The target is a DUF386 domain-containing protein from Chitinophagaceae.

Target sequence: MVTGHLQDIMRYAGLGDRLAQAMEYLQQTDFTAMTPGKYDVDGDNIFAIVNEFTTKPYDACEPETHRKYIDIQFMVSGKERFGWAPLLEQKPLMPYSDEQDLLLYQPENLNFLNLSAGMFIIFYPTDIHMPEICVNEPELVKKVVMKIQASAG

Starting minibinder sequence: GSRRKKKVILTLRPRDGKHASYPNPPVIRIKLELDDDEIAELKEILEEINLDPDSPVWAYVKILKN

Computed backbone of the complex, before any changes:
């Protein structure tokens, strides 16, 4: 897991060529006027998801992992709290959903951090993350989730 | 089993929808108070639902901290 401000994101470009391409896309794109939906960057290798949602109380949120994709999440507007833990021996609450690229977990032993506009966070398949938590009260968030294919080493 | 009731949330989540579905699909959440034996029995029932390829939902229980 890596977090910071978008202004510094290229510091992490050495993590991989596809990640570097996704980081450049985030720096070069004005998401303010973009509507919620899926946007192609490099076919199934790299795509962007623009979301608008209202943050929720802790009890309405679930920790999750993805197997096929690495996430770079970028805060366009609003504030969001994330739970995080390394994936070790935690048992999923349900079978892996191939269609959703999703596993869900019991919220246990999480570390928490807050992101605001201009901040990013990178989650690998081995990073359990609990998104969409309100910082104080529920609020409207605009967020970009970059999906970068994790396969083939 | 434990005699003490725990606060739990039973969640029914639609299986359809791919990456970043918007608007988010509706999720049903039911708050319950169950002891450990009741939770274990419920988890067995939910496992059958999740293993059924025809089920329209993922179903799971989350234990809340008191």
């Amino acid at each position: 897991m890596v977090t910071g401000h978008l202004q510094d994101i290229m510091r992490y470009a050495g993590l991989g060529d596809r990640l570097a391409q996704a980081m450049e896309y985030l720096q070069q794109t004005d998401f303010t006027a973009m509507t919620p939906g899926k946007y192609d960057v490099d076919g199934d290798n790299i795509f962007a998801i623009v979301n608008e949602f209202t943050t929720k109380p802790y009890d309405a949120c679930e920790p999750e992992t993805h197997r096929k994709y690495i996430d770079i999440q970028f805060m366009v507007s609003g504030k969001e709290r994330f739970g995080w833990a390394p994936l070790l021996e935690q048992k999923p609450l349900m079978p892996y959903s191939d269609e959703q690229d999703l596993l869900l977990y019991q919220p246990e032993n999480l570390n928490f951090l807050n992101l605001s506009a201009g901040m990013f966070i990178i989650f690998y398949p081995t990073d359990i993350h609990m998104p969409e938590i309100c910082v104080n009260e529920p609020e409207l968030v605009k967020k970009v989730v970059m999906k970068i294919q994790a396969s083939a080493g | 089993g434990s005699r003490r009731k725990k606060k739990v949330i039973l969640t029914l989540r639609p299986r359809d929808g791919k990456h970043a579905s918007y608007p988010n699909p509706p999720v049903i959440r039911i708050k319950l108070e169950l002891d450990d034996d009741e939770i274990a029995e419920l988890k067995e029932i939910l496992e059958e639902i999740n293993l059924d390829p025809d089920s329209p939902v993922w179903a799971y229980v989350k234990i809340l901290k008191n």

All structures and binding outcomes described here were computed, and none was measured experimentally.

## Trial 1: Positions 18 and 19

The binder edits Lys18Gly and His19Ile were together predicted to be advantageous over the starting design. In this loop, His19 had rested against the target's Phe47, Tyr69 and Asp101. Isoleucine kept those partners and also reached Gln100 and Lys147. Binder position 18 stayed peripheral, while the nearby Ala20 gained contact with target Lys38.

A branched hydrocarbon plausibly suited this partly aromatic patch, although glycine may also have helped the loop settle. Both edits were kept, and this design became the reference, the running best on which further edits were made and judged.

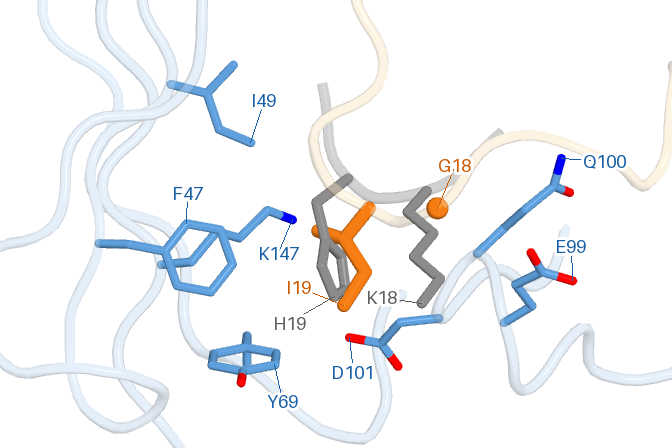
His19Ile and Lys18Gly, with old side chains gray, new ones orange and target residues blue, including Phe47, Tyr69, Gln100, Asp101 and Lys147. Each close-up shows one of several predicted models, with close polar atoms joined by dashes; some don't hold up in repeat predictions, and the text doesn't count them.

## Trial 2: Positions 11 and 50

With Thr11Leu and Asn50Phe, predicted binding was much weaker than for the reference. On the binder's first strand, leucine pressed against target Glu62, which threonine had only grazed. In the helix, phenylalanine lay against target Pro95, as asparagine had.

Elsewhere, binder Ile9 lost target Asp59, and binder Arg13 lost its salt bridge to target Glu62 and its contact with Leu104. Leucine may have displaced its strand neighbours, but neither edit was tested alone.

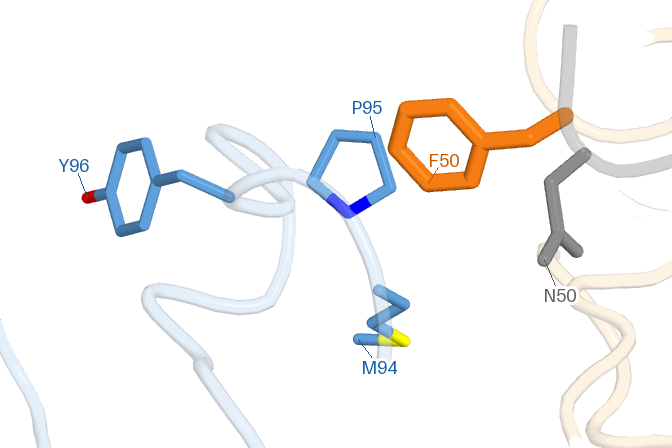
Asn50Phe beside target Met94, Pro95 and Tyr96.

## Trial 3: Position 20

Ala20Ser was predicted to be tolerated, with binding essentially unchanged. Both small side chains sat against the target's Lys38 and Ile49, so a hydroxyl apparently added little at this loop position. The reference kept alanine.

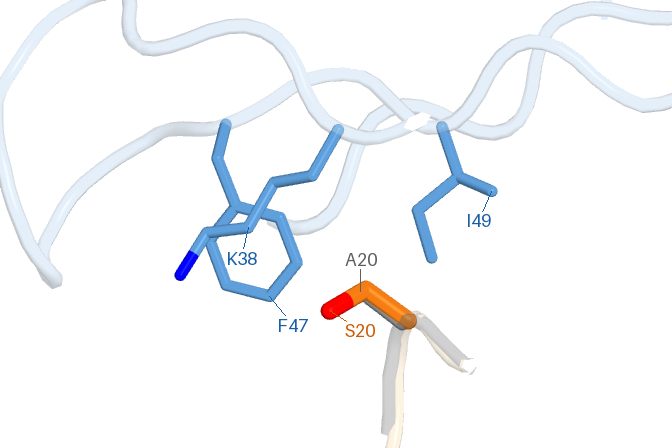
Ala20Ser with target Lys38, Phe47 and Ile49.

## Trial 4: Positions 15 and 16

The loop edits Arg15Val and Asp16Met were predicted to be damaging. Arginine had only brushed target Glu99 and Gln100, whereas valine made a backbone hydrogen bond to Gln100. Position 16 kept its own backbone bond to that residue, and binder Val61 gained one to target Gln106. These contacts did not explain the decline.

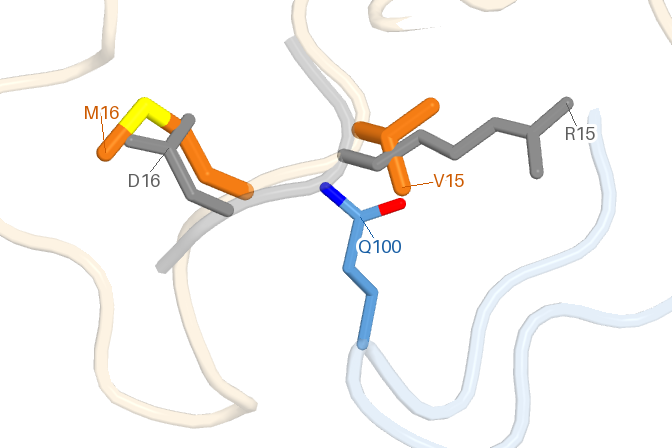
Arg15Val and Asp16Met near target Gln100.

## Trial 5: Position 15

Arg15Leu alone made predicted binding much weaker. Leucine, like arginine, hardly met the target's Glu99 and Gln100, though binder Asn50 lost contact with target Pro95. The local contacts offered no explanation. Arginine may have supported the loop's shape or complemented the acidic target surface from a distance, neither of which requires close packing.

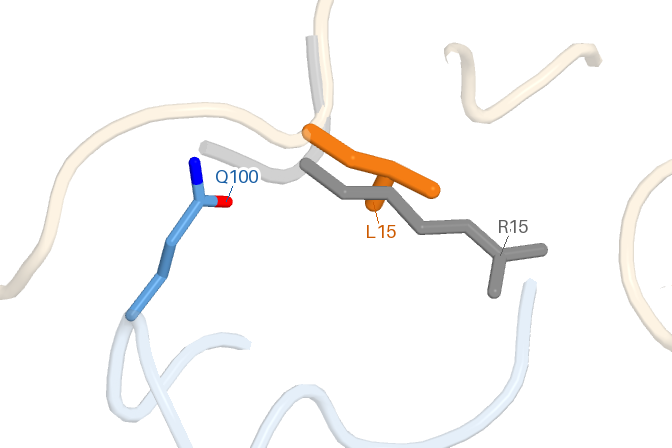
Arg15Leu beside target Gln100.

## Trial 6: Positions 62 and 63

Predicted binding stayed about the same with Lys62Arg and Ile63Val, both in the binder's third strand. Arginine preserved lysine's hydrogen bonds to the backbone of target Asp59 and Cys61 and its contact with Pro107, while adding packing against Asp59. Valine retained the backbone hydrogen bond to target Gln106.

The pair conserved a positive hydrogen-bond donor and a branched hydrophobic residue, which probably explained the neutral result. Neither edit was carried forward.

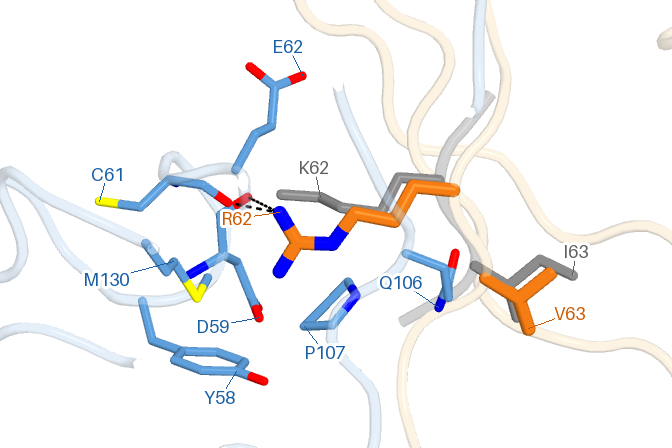
Lys62Arg and Ile63Val among target Asp59, Cys61, Gln106 and Pro107.

## Trial 7: Positions 15 and 50

Combining Arg15Asn with Asn50His was predicted to be severely damaging. Position 15 remained at the fringe of the interface. Histidine kept the helix's contact with target Pro95 and added Met94, and binder Pro23 reached target Asn51.

However, binder Ile9 left target Asp59, and the salt bridge from binder Arg13 to target Glu62 disappeared. Given trial 5, removing Arg15 was a plausible cause, though histidine could have contributed.

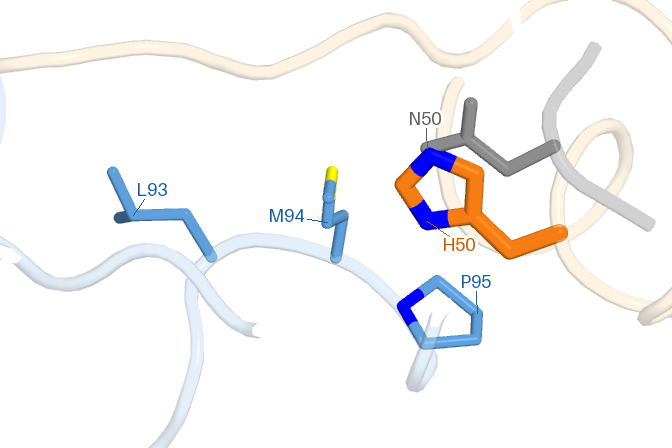
Asn50His next to target Leu93, Met94 and Pro95.

## Trial 8: Positions 15 and 62

Arg15Ala with Lys62Glu gave far weaker predicted binding. Alanine, like arginine, scarcely touched the target. The new glutamate lost lysine's hydrogen bonds to the backbone of target Asp59 and Cys61 and lay against Leu93 and Gln106, close to the target's own Glu62. Binder Ile9 and Leu64 both lost target Asp59.

A carboxylate cannot donate hydrogen bonds to backbone carbonyls, and it repels other acids. That mismatch probably mattered, but its cost could not be separated from the loss of Arg15.

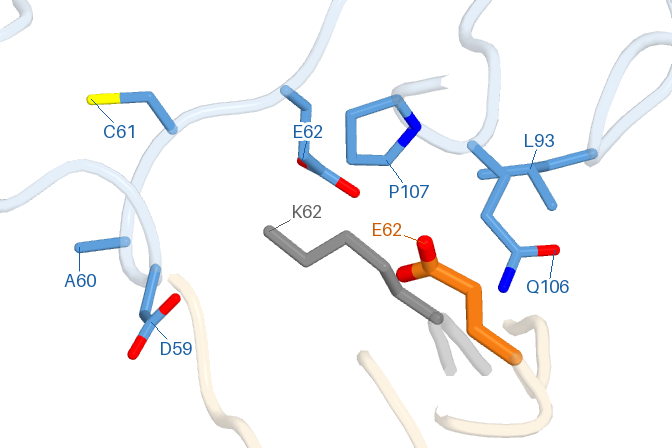
Binder edit Lys62Glu with target Asp59, Cys61, Glu62, Leu93 and Gln106.

## Trial 9: Position 15

On its own, Arg15His was predicted to be damaging. Histidine formed a backbone hydrogen bond to target Gln100, where arginine had made only glancing contact, so the contacts did not account for the result. Histidine is mostly uncharged at neutral pH, and like leucine it may have lacked some longer-range contribution of arginine.

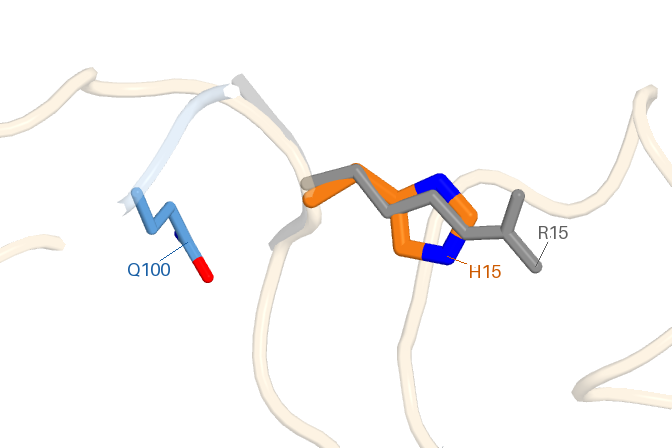
Arg15His near target Gln100.

## Trial 10: Positions 15 and 19

Predicted binding became much weaker after Arg15Lys and Ile19His. Lysine kept the positive charge and stayed peripheral. Histidine, now beside Gly18, did not recover its starting arrangement: it merely skimmed target Gln100, giving up isoleucine's packing against Phe47, Tyr69, Asp101 and Lys147.

Binder Asp16 also lost its backbone bond to target Gln100, and binder Ala20 and Tyr60 lost target Lys38 and Met94, respectively. This suggested that Ile19 anchored the loop, although the lysine edit may have shared responsibility.

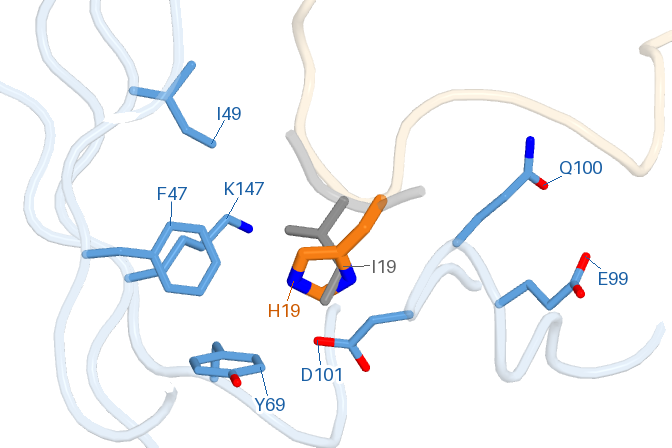
Ile19His with target Phe47, Tyr69, Gln100, Asp101 and Lys147.

## Trial 11: Positions 61 and 64

Val61Ser and Leu64Lys were jointly predicted to be damaging. In the third strand, serine gained a backbone hydrogen bond to target Gln106 while binder Ile63 lost its own. In the following loop, lysine lay against target Asp59 as leucine had, without forming a salt bridge.

Binder Asn50 traded target Pro95 for a hydrogen bond to the Leu93 backbone, and binder Tyr60 lost target Met94. Replacing hydrophobic residues with polar ones may have shifted the strand.

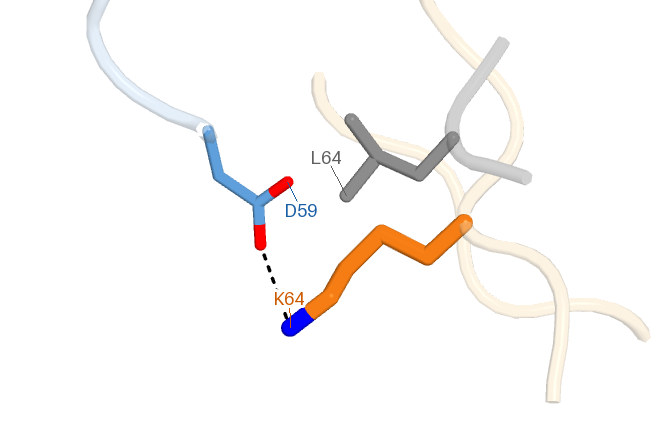
Leu64Lys beside target Asp59.

## Trial 12: Positions 50 and 60

Asn50Tyr together with Tyr60Trp left predicted binding far weaker. The new helix tyrosine spread across target Leu93, Met94 and Pro95. On the third strand, tryptophan retained target Glu62, Leu93 and Leu104, but lost Met94 and the hydrogen bond to Glu62.

Binder Arg13 lost its salt bridge, binder Trp58 left target Pro95, and binder Ile63 lost its bond to target Gln106. Enlarging both side chains around the same patch may have crowded it.

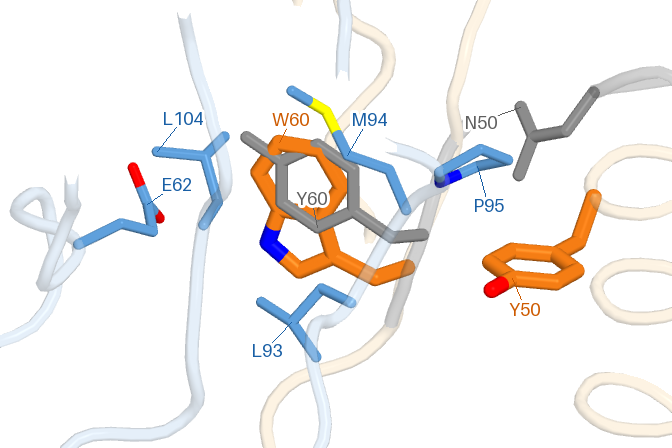
Tyr60Trp and Asn50Tyr against target Glu62, Leu93, Met94, Pro95 and Leu104.

## Trial 13: Positions 9 and 63

Predicted binding was stronger with Ile9Tyr and Ile63Leu. On the first strand, tyrosine rested against target Asp59, as isoleucine had. On the third, leucine preserved the backbone hydrogen bond to target Gln106 and now packed against that residue too.

Leucine branches farther from the backbone, which may have improved the fit, while tyrosine may have suited the polar surroundings of Asp59. The credit belonged to the pair, and both entered the reference.

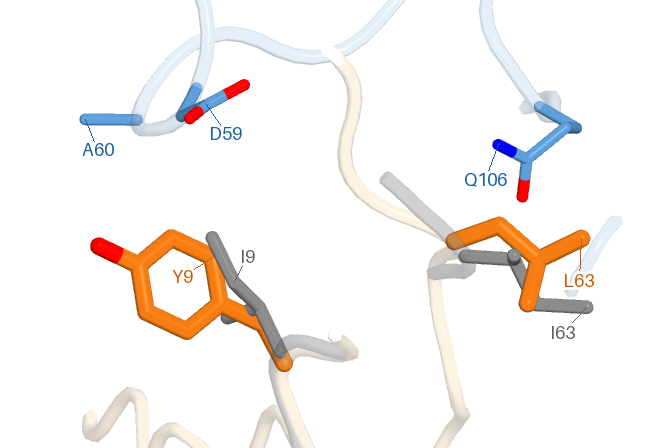
Ile63Leu and Ile9Tyr with target Asp59, Ala60 and Gln106.

## Trial 14: Position 17

Gly17Ala was predicted to be tolerated, performing about as well as the new reference. Either residue made only marginal contact with target Glu99 and Gln100. The loop apparently had room for a methyl group, but a new hydrogen bond between the backbones of binder Ile19 and target Glu99 brought no clear benefit. Glycine stayed.

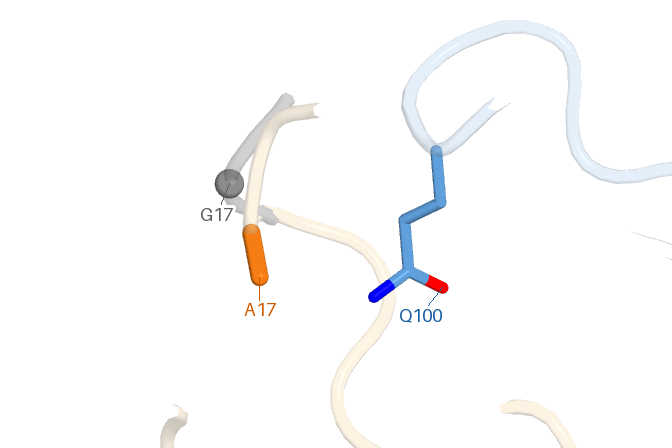
Gly17Ala near target Gln100.

## Trial 15: Positions 9 and 60

The pair Tyr9Phe and Tyr60Asn was predicted to be highly damaging. Phenylalanine maintained the contact with target Asp59. Asparagine still hydrogen-bonded to target Glu62 and touched Leu93, but lost the ring's packing against Glu62, Met94 and Leu104. Binder Leu63 also let go of target Gln106, which bonded to the backbone of binder Val61 instead.

The likelier cause was the missing ring at position 60, although a cost at position 9 could not be excluded.

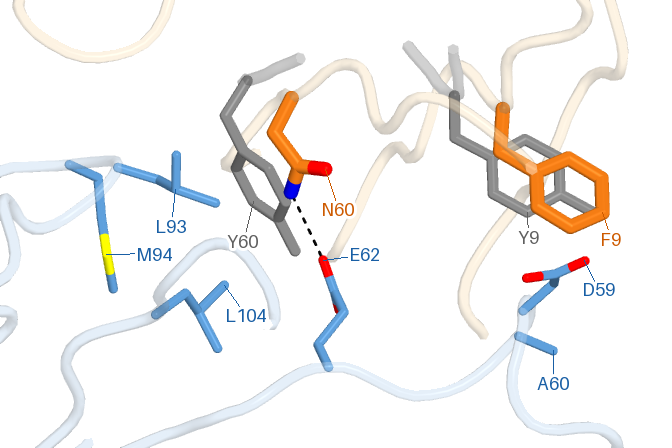
Tyr60Asn and Tyr9Phe with target Asp59, Glu62, Leu93, Met94 and Leu104.

## Trial 16: Position 14

Pro14Thr left predicted binding practically unchanged. This first-strand position hydrogen-bonded to target Gln100 through its backbone, and threonine did so just as proline had. The proline ring therefore seemed dispensable for the contact, but it remained in the reference.

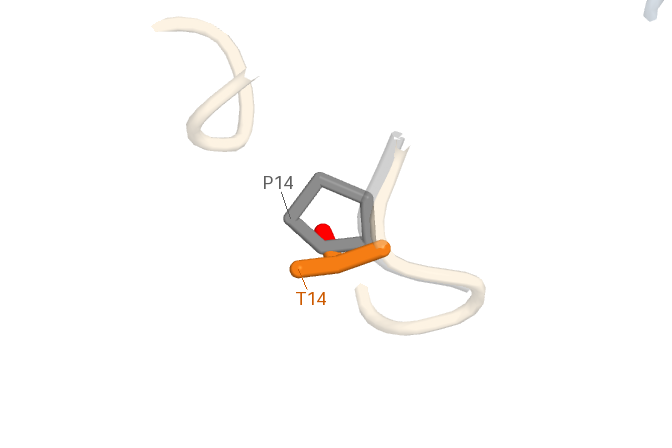
Pro14Thr, with no target residue near enough to be drawn.

## Trial 17: Position 60

Tyr60Phe was predicted to be advantageous. Removing the hydroxyl ended the hydrogen bond to target Glu62, while the ring still lay against Glu62, Leu93, Met94 and Leu104. Binder Arg13 exchanged its salt bridge and its contact with target Leu104 for packing against Leu102. Binder Tyr22 reached target Gly37 and binder Asn24 hydrogen-bonded to target Asn51, while binder Ala20 left target Lys38.

Alongside the tryptophan and asparagine variants, this suggested that the largely hydrophobic patch favored a six-membered ring and had little need of the hydrogen bond. The rearrangements elsewhere may also have helped. The edit was kept.

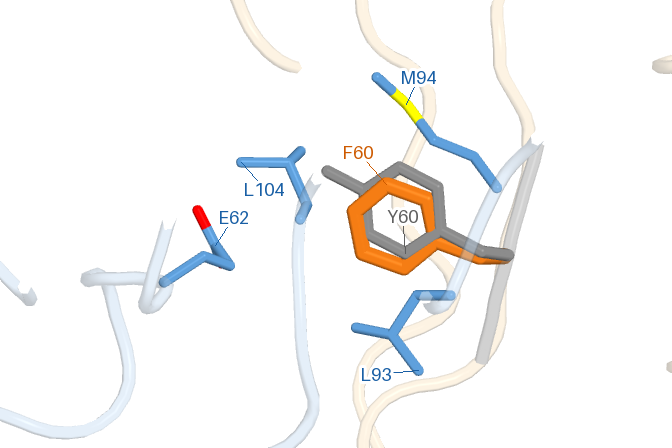
Tyr60Phe against target Glu62, Leu93, Met94 and Leu104.

## Trial 18: Positions 58 and 65

With Trp58Leu and Lys65Pro, predicted binding was weaker. On the third strand, tryptophan had covered target Met94, Pro95 and Ser97 and hydrogen-bonded to Gln100, whereas leucine reached only Met94. Near the binder's end, proline lost lysine's contact with target Tyr58.

Binder Arg13 moved from target Leu102 to Met94 and Gln100, apparently without making up the difference. Losing the broad indole ring was a plausible cause, though proline may have added to it. Neither edit was kept.

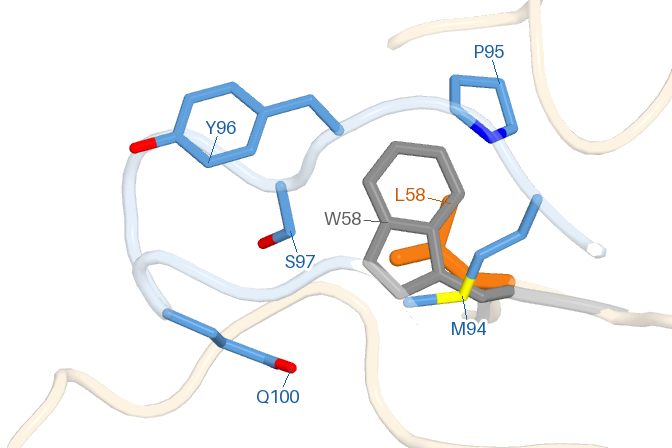
Trp58Leu beside target Met94, Pro95, Ser97 and Gln100.

## The final design and what the target wants

The best design came from trial 17 and carried Ile9Tyr, Lys18Gly, His19Ile, Tyr60Phe and Ile63Leu. Its predicted binding was much stronger than that of the start, and its interface was modelled with confidence.

Final sequence: GSRRKKKVYLTLRPRDGGIASYPNPPVIRIKLELDDDEIAELKEILEEINLDPDSPVWAFVKLLKN

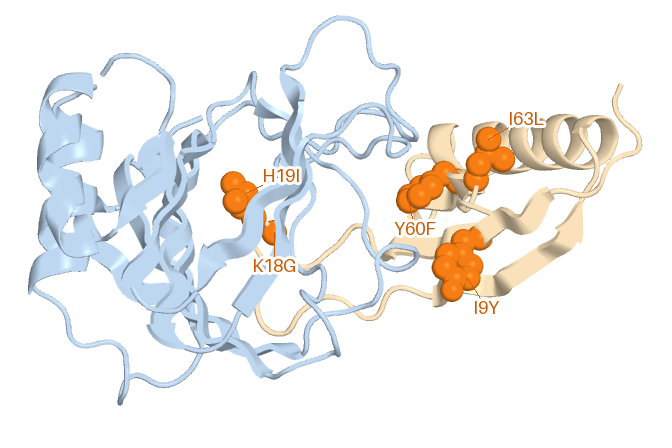
The final complex, with the target pale blue, the binder pale orange and side chains that differ from the start as orange spheres.

On the binder's third strand, the predictions favored aromatic cover for the target surface around Leu93, Met94, Pro95 and Leu104, with tryptophan at position 58 and, most clearly, phenylalanine at 60. They also favored a positive hydrogen-bond donor at 62, lysine or arginine, facing the backbone of target Asp59 and Cys61. Binder Leu63 against target Gln106 and binder Tyr9 against target Asp59 were favored as a pair.

In the binder's loop, the preferred arrangement placed a hydrophobic Ile19, preceded by Gly18, against target Phe47 and Tyr69, with the backbone of binder positions 14 to 16 bonding to target Gln100. Arg15 was best retained despite its sparse contacts, since every design replacing it had weaker predicted binding. Positions 14, 17 and 20 accepted the modest changes tried.

The predictions disfavored designs with an acid at binder position 62, a small polar or oversized residue at 60, a ring at 50, or polar replacements at 61 and 64. Each of those warnings came from paired edits, so each was less certain than the case for Phe60 and Arg15.